Scientist: How does a nanobody grip a site where greasy side chains lie among polar groups and exposed backbone? It has to cover the former while giving the latter hydrogen-bond partners.

The target is a carboxypeptidase-like regulatory domain-containing protein from Psychroserpens sp.: MNLDAQNTASKSANNVQESLLKGIVADENGPLLGVNILLKGTTTGTFTDEKGAFTFPKALKQGDVLVFSFVGYDTKEIKLVGNLTMLKVEMTSDLNEILGTVDTNTPYKSKRSKRRN

The starting nanobody is: EVQLVESGGGLVQAGGSLRLSCAASGFTSSILNTYWYRQAPGKEREWVAAINRFGVTHYADSVKGRFTISRDNSKNTVYLQMNSLKPEDTAVYYCNVGALDRSGRPRSYWGQGTQVTVSS

Colleague: None of these binders has been made or assayed, so every structure and outcome is a prediction. Numbering is sequential along each chain. Each step puts replacements into the binder and is compared with the incumbent, the best design so far.

Scientist: What does F54D in CDR2 do?

Colleague: It ranks far lower. Binder F54 lies against target L38, T43, T44 and G45, whereas the aspartate variant has no reliable pose. A small charged group is probably a poor cover for that patch.

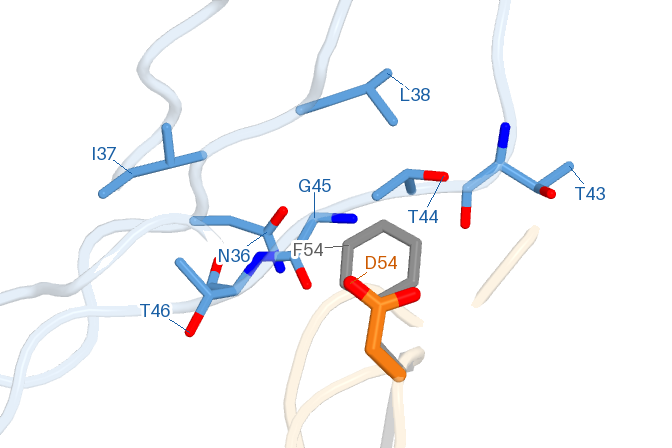
F54D near target L38, T43, T44 and G45, with the old side chain gray, the new one orange and target residues blue. Here and below, any dashes link polar atoms that lie close in one sampled model; some don't hold up in repeat predictions, and the text doesn't count them.

Scientist: And N33P in CDR1 with R107M in CDR3?

Colleague: The pair is far inferior by the score. Binder N33 hydrogen-bonds to target N36 and the G34 backbone and rests on target F47, while binder R107 only grazes target V71. The variant's placement is uncertain. Proline lacks asparagine's amide, a plausible cost, though the replacements cannot be separated.

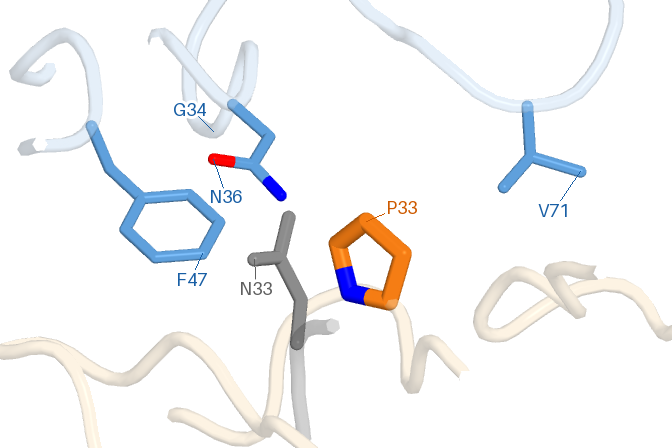
N33P beside target G34, N36 and F47.

Scientist: How about V56S and Y59F, both in CDR2?

Colleague: They rank much lower. Binder V56 sits on target T46 and F47, and binder Y59 hardly reaches target E50. No dependable pose emerges. Serine offers less nonpolar surface than valine, which may contribute.

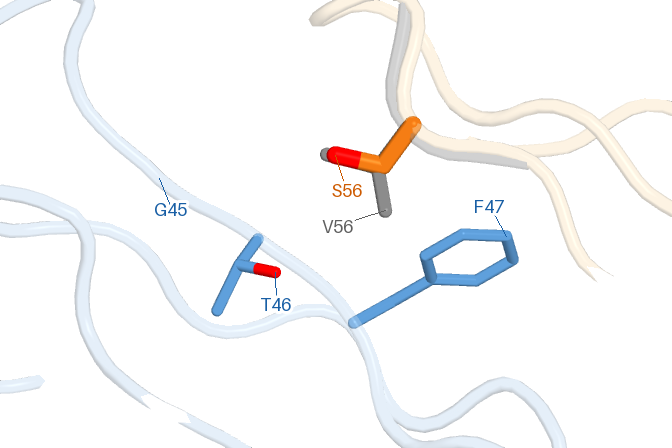
V56S beside target T46 and F47.

Scientist: What follows from N33Y with R107L?

Colleague: That design ranks lower, and its docking is unresolved. Tyrosine is probably too long to reproduce binder N33's bonds to target G34 and N36, although leucine, replacing an arginine at the interface's edge, could matter too.

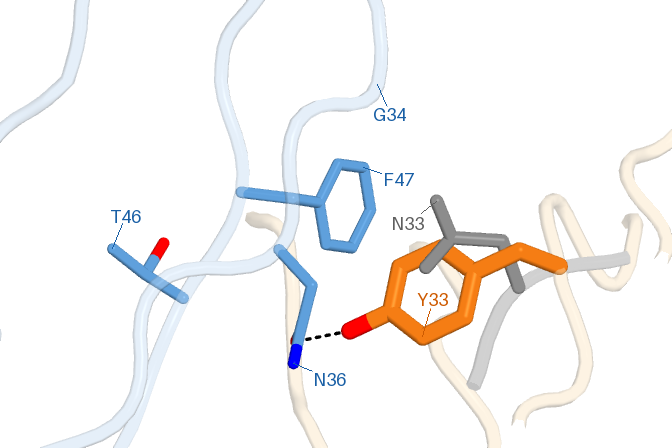
N33Y near target G34, N36 and F47.

Scientist: Suppose V56I in CDR2 joins G98T in CDR3?

Colleague: The result is far superior by the score and becomes the incumbent. Binder I56 keeps valine's contacts with target T46 and F47, using a slightly larger side chain. Binder T98 presses on target V71, which glycine only brushed, and binder Y35 now leans on target L33. Fuller nonpolar packing is a likely reason, but neither replacement can take the credit alone.

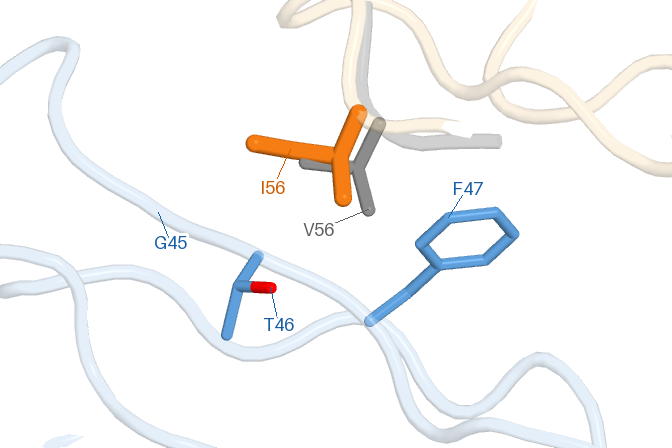
V56I against target T46 and F47.

Scientist: With those carried forward, what about H58I in CDR2?

Colleague: It ranks far lower. Binder H58 hydrogen-bonds to the backbone of target F47 and touches F47 and D49. Isoleucine keeps the packing but cannot make the bond. The pose shifts, binder Y35 leaves target L33, and binder R105 gains a salt bridge to target E97. I infer that packing alone does not substitute for histidine's polar ring.

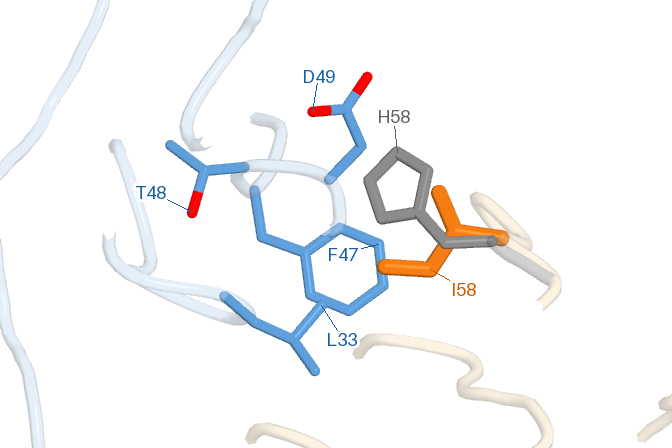
H58I near target F47, T48 and D49.

Scientist: Next in CDR2, N52T with I56V?

Colleague: By the score, that is far inferior. Binder N52 rests on target F47, and I56 on target T46 and F47, but the variant cannot be placed with confidence. Valine removes some packing surface and threonine branches near the backbone, so either might loosen the fit.

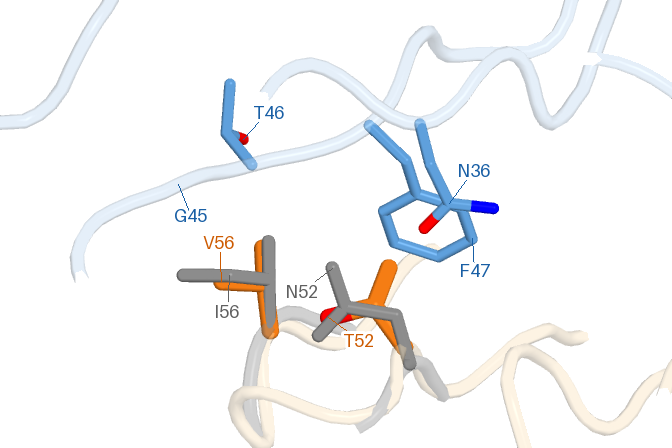
I56V and N52T around target T46 and F47.

Scientist: Where do I51Y and H58M, in that same loop, come out?

Colleague: They rank far below the incumbent. Binder position 51 scarcely meets target F47 with either residue. Binder M58 lies along target F47, T48 and D49 without histidine's backbone bond. Elsewhere, binder Y35 gains a bond to the target G34 backbone, and binder F54 reaches target T46. The missing histidine bond echoes H58I, although tyrosine may share the blame.

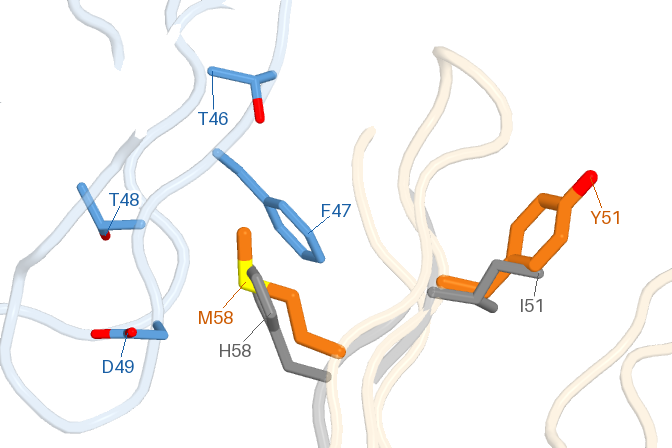
H58M and I51Y near target F47, T48 and D49.

Scientist: What about A50K alone, in CDR2?

Colleague: It ranks much lower. Binder A50 tucks against target F47, and with lysine no credible pose appears. A long charged chain presumably cannot fit where a methyl group meets the ring.

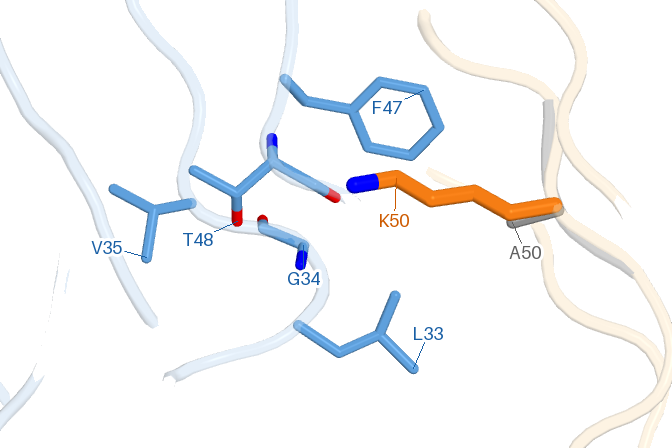
A50K near target L33, G34 and F47.

Scientist: And its neighbor, with I51D?

Colleague: That ranks about level, and the incumbent stays. Like isoleucine, aspartate makes only glancing contact with target F47. The pose moves and binder P106 loses target F70, without evident cost. Position 51 probably tolerates a charge because it contributes so little to the interface.

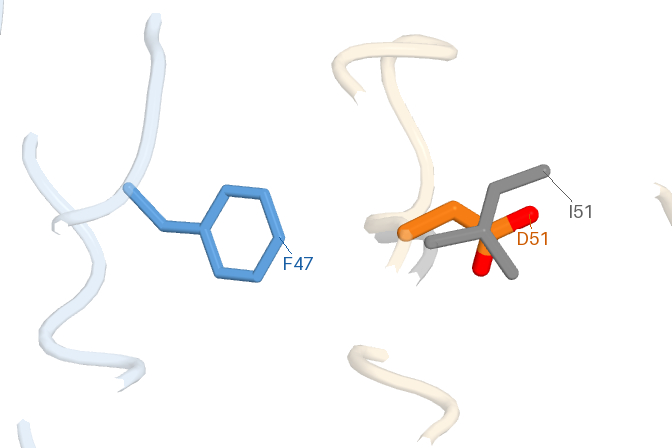
I51D near target F47.

Scientist: How does N33D in CDR1 fare with R105T in CDR3?

Colleague: The combination is far inferior by the score, with no trustworthy pose. Aspartate has the shape of binder N33 but lacks the donor group suited to a backbone carbonyl such as target G34's. Threonine also removes binder R105's salt bridge to target D94, so either loss could be responsible.

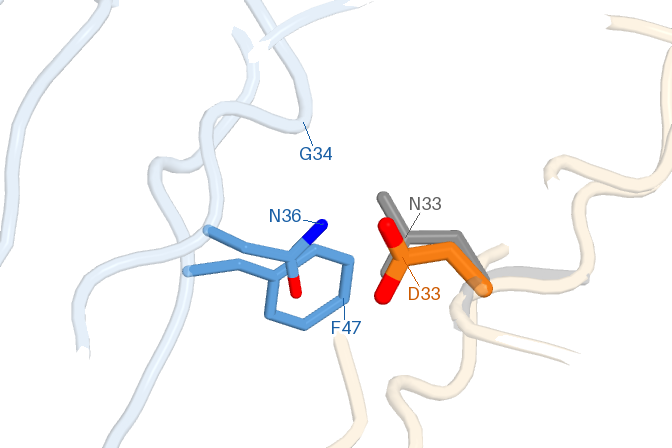
N33D beside target G34, N36 and F47.

Scientist: Within CDR1, what of L32P and Y35Q?

Colleague: Together they rank far lower. Binder L32 only skims target N36, while binder Y35 covers target L33. The new arrangement is unclear. Glutamine gives up an aromatic face against leucine, and proline may distort the loop.

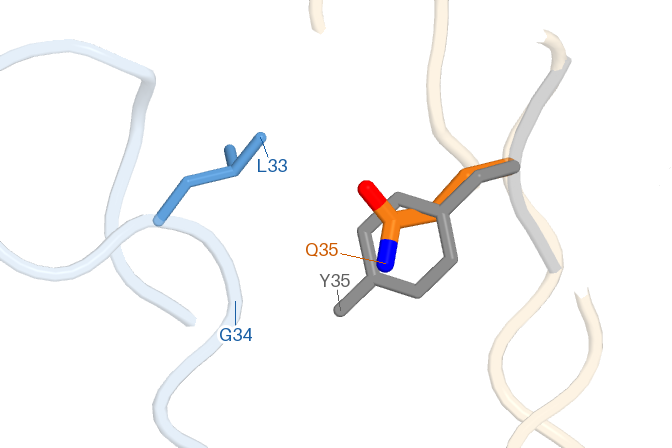
Y35Q beside target L33 and G34.

Scientist: Back in CDR2, N52D with F54N?

Colleague: This ranks much lower as well, and its binding geometry is undetermined. Aspartate would put a charge where binder N52 meets target F47. Asparagine removes binder F54's ring from target L38 and its neighbors, plausibly the same problem as with F54D.

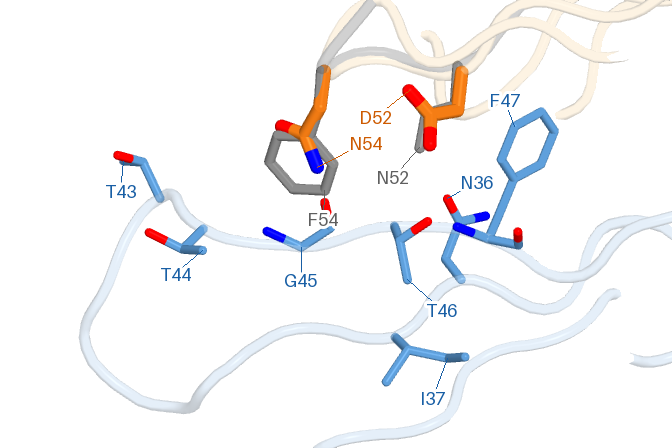
F54N and N52D near target T43, G45 and F47.

Scientist: What happens in that loop with N52I and R53W?

Colleague: The score marks them as far inferior. Binder N52 touches target F47, and binder R53 is only marginally in contact with target L38. Both replacements add hydrophobic bulk, yet no convincing pose results. Shape may matter more here than greasiness.

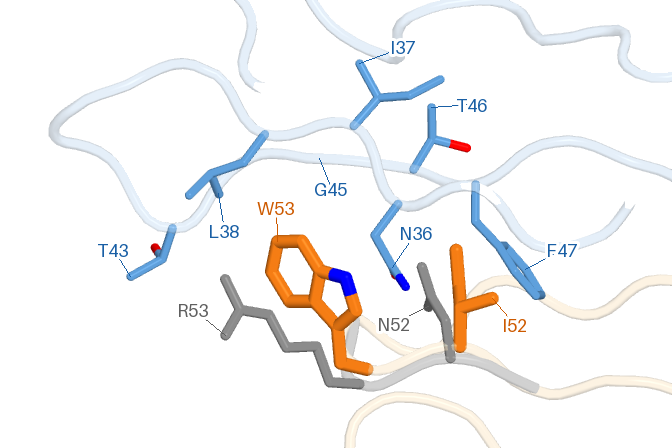
N52I and R53W near target L38 and F47.

Scientist: And N33H in CDR1 with N52T in CDR2?

Colleague: That variant ranks far lower, with its position left in doubt. Both binder asparagines contact target F47. Histidine can hydrogen-bond, but perhaps not with the geometry N33 offers target G34 and N36. N52T also appeared in an earlier losing pair, so the cause is ambiguous.

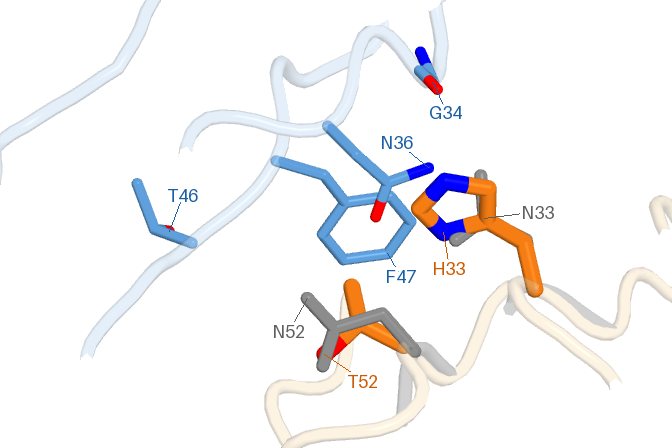
N33H and N52T around target G34, N36 and F47.

Scientist: What does P106L in CDR3 bring?

Colleague: It ranks higher and becomes the incumbent. Binder P106 touches target F70 and V71, and leucine keeps those contacts while extending to target S69. Its longer nonpolar side chain probably covers this loop patch more completely.

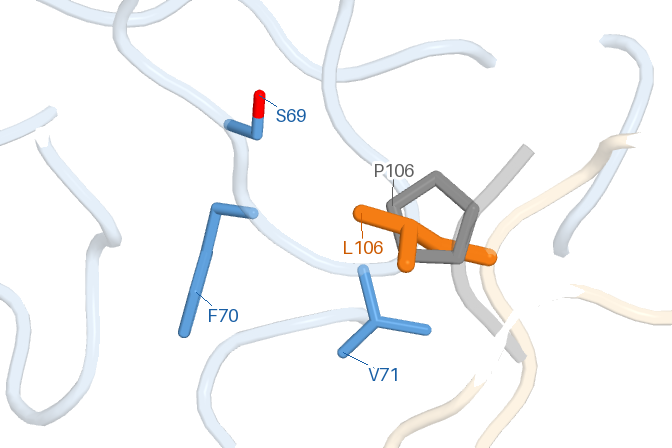
P106L against target S69, F70 and V71.

Scientist: On that background, N52K and F54Q in CDR2?

Colleague: They are far inferior by the score, and the docking is unreliable. Binder N52's contact with target F47 would fall to a long cation, and F54's with target L38, T43 and G45 to a flexible amide. Neither seems suited to close nonpolar packing.

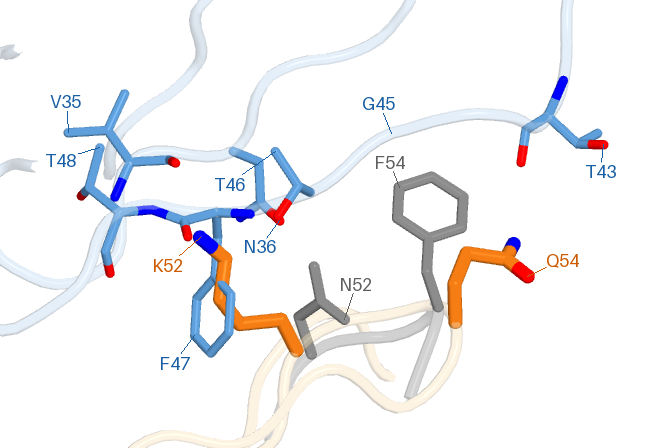
F54Q and N52K near target T43, G45 and F47.

Scientist: How do I56L and H58F, also in CDR2, compare?

Colleague: They rank much lower and yield no firm pose. Leucine branches differently from binder I56, which fits against target T46 and F47. Phenylalanine keeps a ring but cannot form binder H58's bond to the target F47 backbone, a possible cost shared with isoleucine and methionine there.

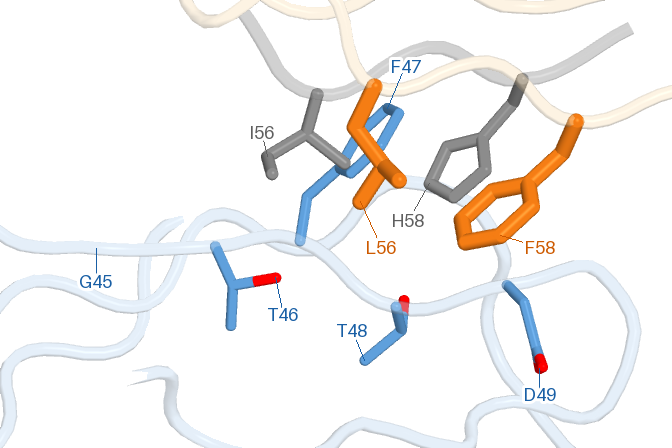
H58F and I56L near target T46, F47 and D49.

Scientist: And T98Y in CDR3?

Colleague: It ranks far lower. Binder T98 touches target V71, while tyrosine reaches both V71 and F70. The contacts do not explain the drop, though the large ring may crowd this spot.

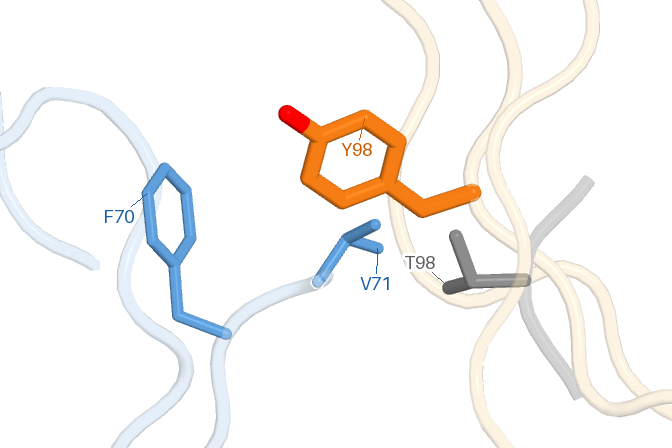
T98Y beside target F70 and V71.

Scientist: Which design is best overall?

Colleague: The one carrying V56I, G98T and P106L. It ranks far higher than the start, and its predicted interface is moderately confident.

Its sequence is: EVQLVESGGGLVQAGGSLRLSCAASGFTSSILNTYWYRQAPGKEREWVAAINRFGITHYADSVKGRFTISRDNSKNTVYLQMNSLKPEDTAVYYCNVTALDRSGRLRSYWGQGTQVTVSS

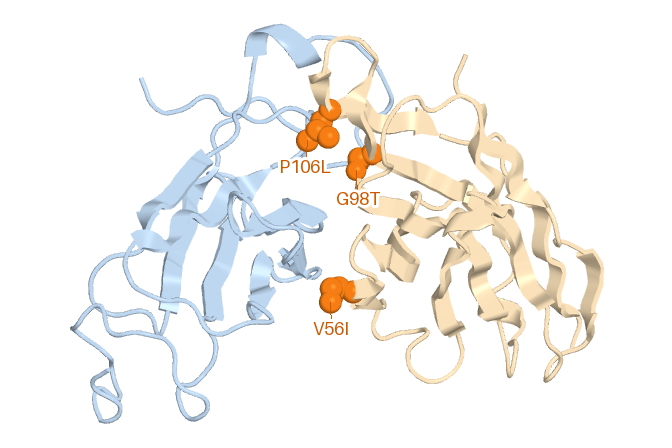
The final complex, with the target pale blue, the binder pale orange and side chains that differ from the start as orange spheres.

Scientist: So what does this target want from a binder?

Colleague: The predictions favor close packing around target F47, from a small binder A50, a compact N52 and a branched nonpolar I56. They also favor polar partners for the target backbone, with binder N33 bonding to G34 and H58 to F47. The evidence for positions 33, 52 and 56 comes only from paired replacements.

Around that center, the preferred design sets binder F54's ring on target L38, T43 and G45, and binder Y35 and W47 on target L33. At the target's S69 to V71 stretch, the predictions favor leucine at binder position 106 and a modest side chain such as threonine at 98.

They argue against lysine at binder position 50, small or polar substitutes for F54, purely nonpolar residues at 58 and a bulky ring at 98. Extra contact is not enough to raise predicted binding unless the side chain also suits the space and its polar partners.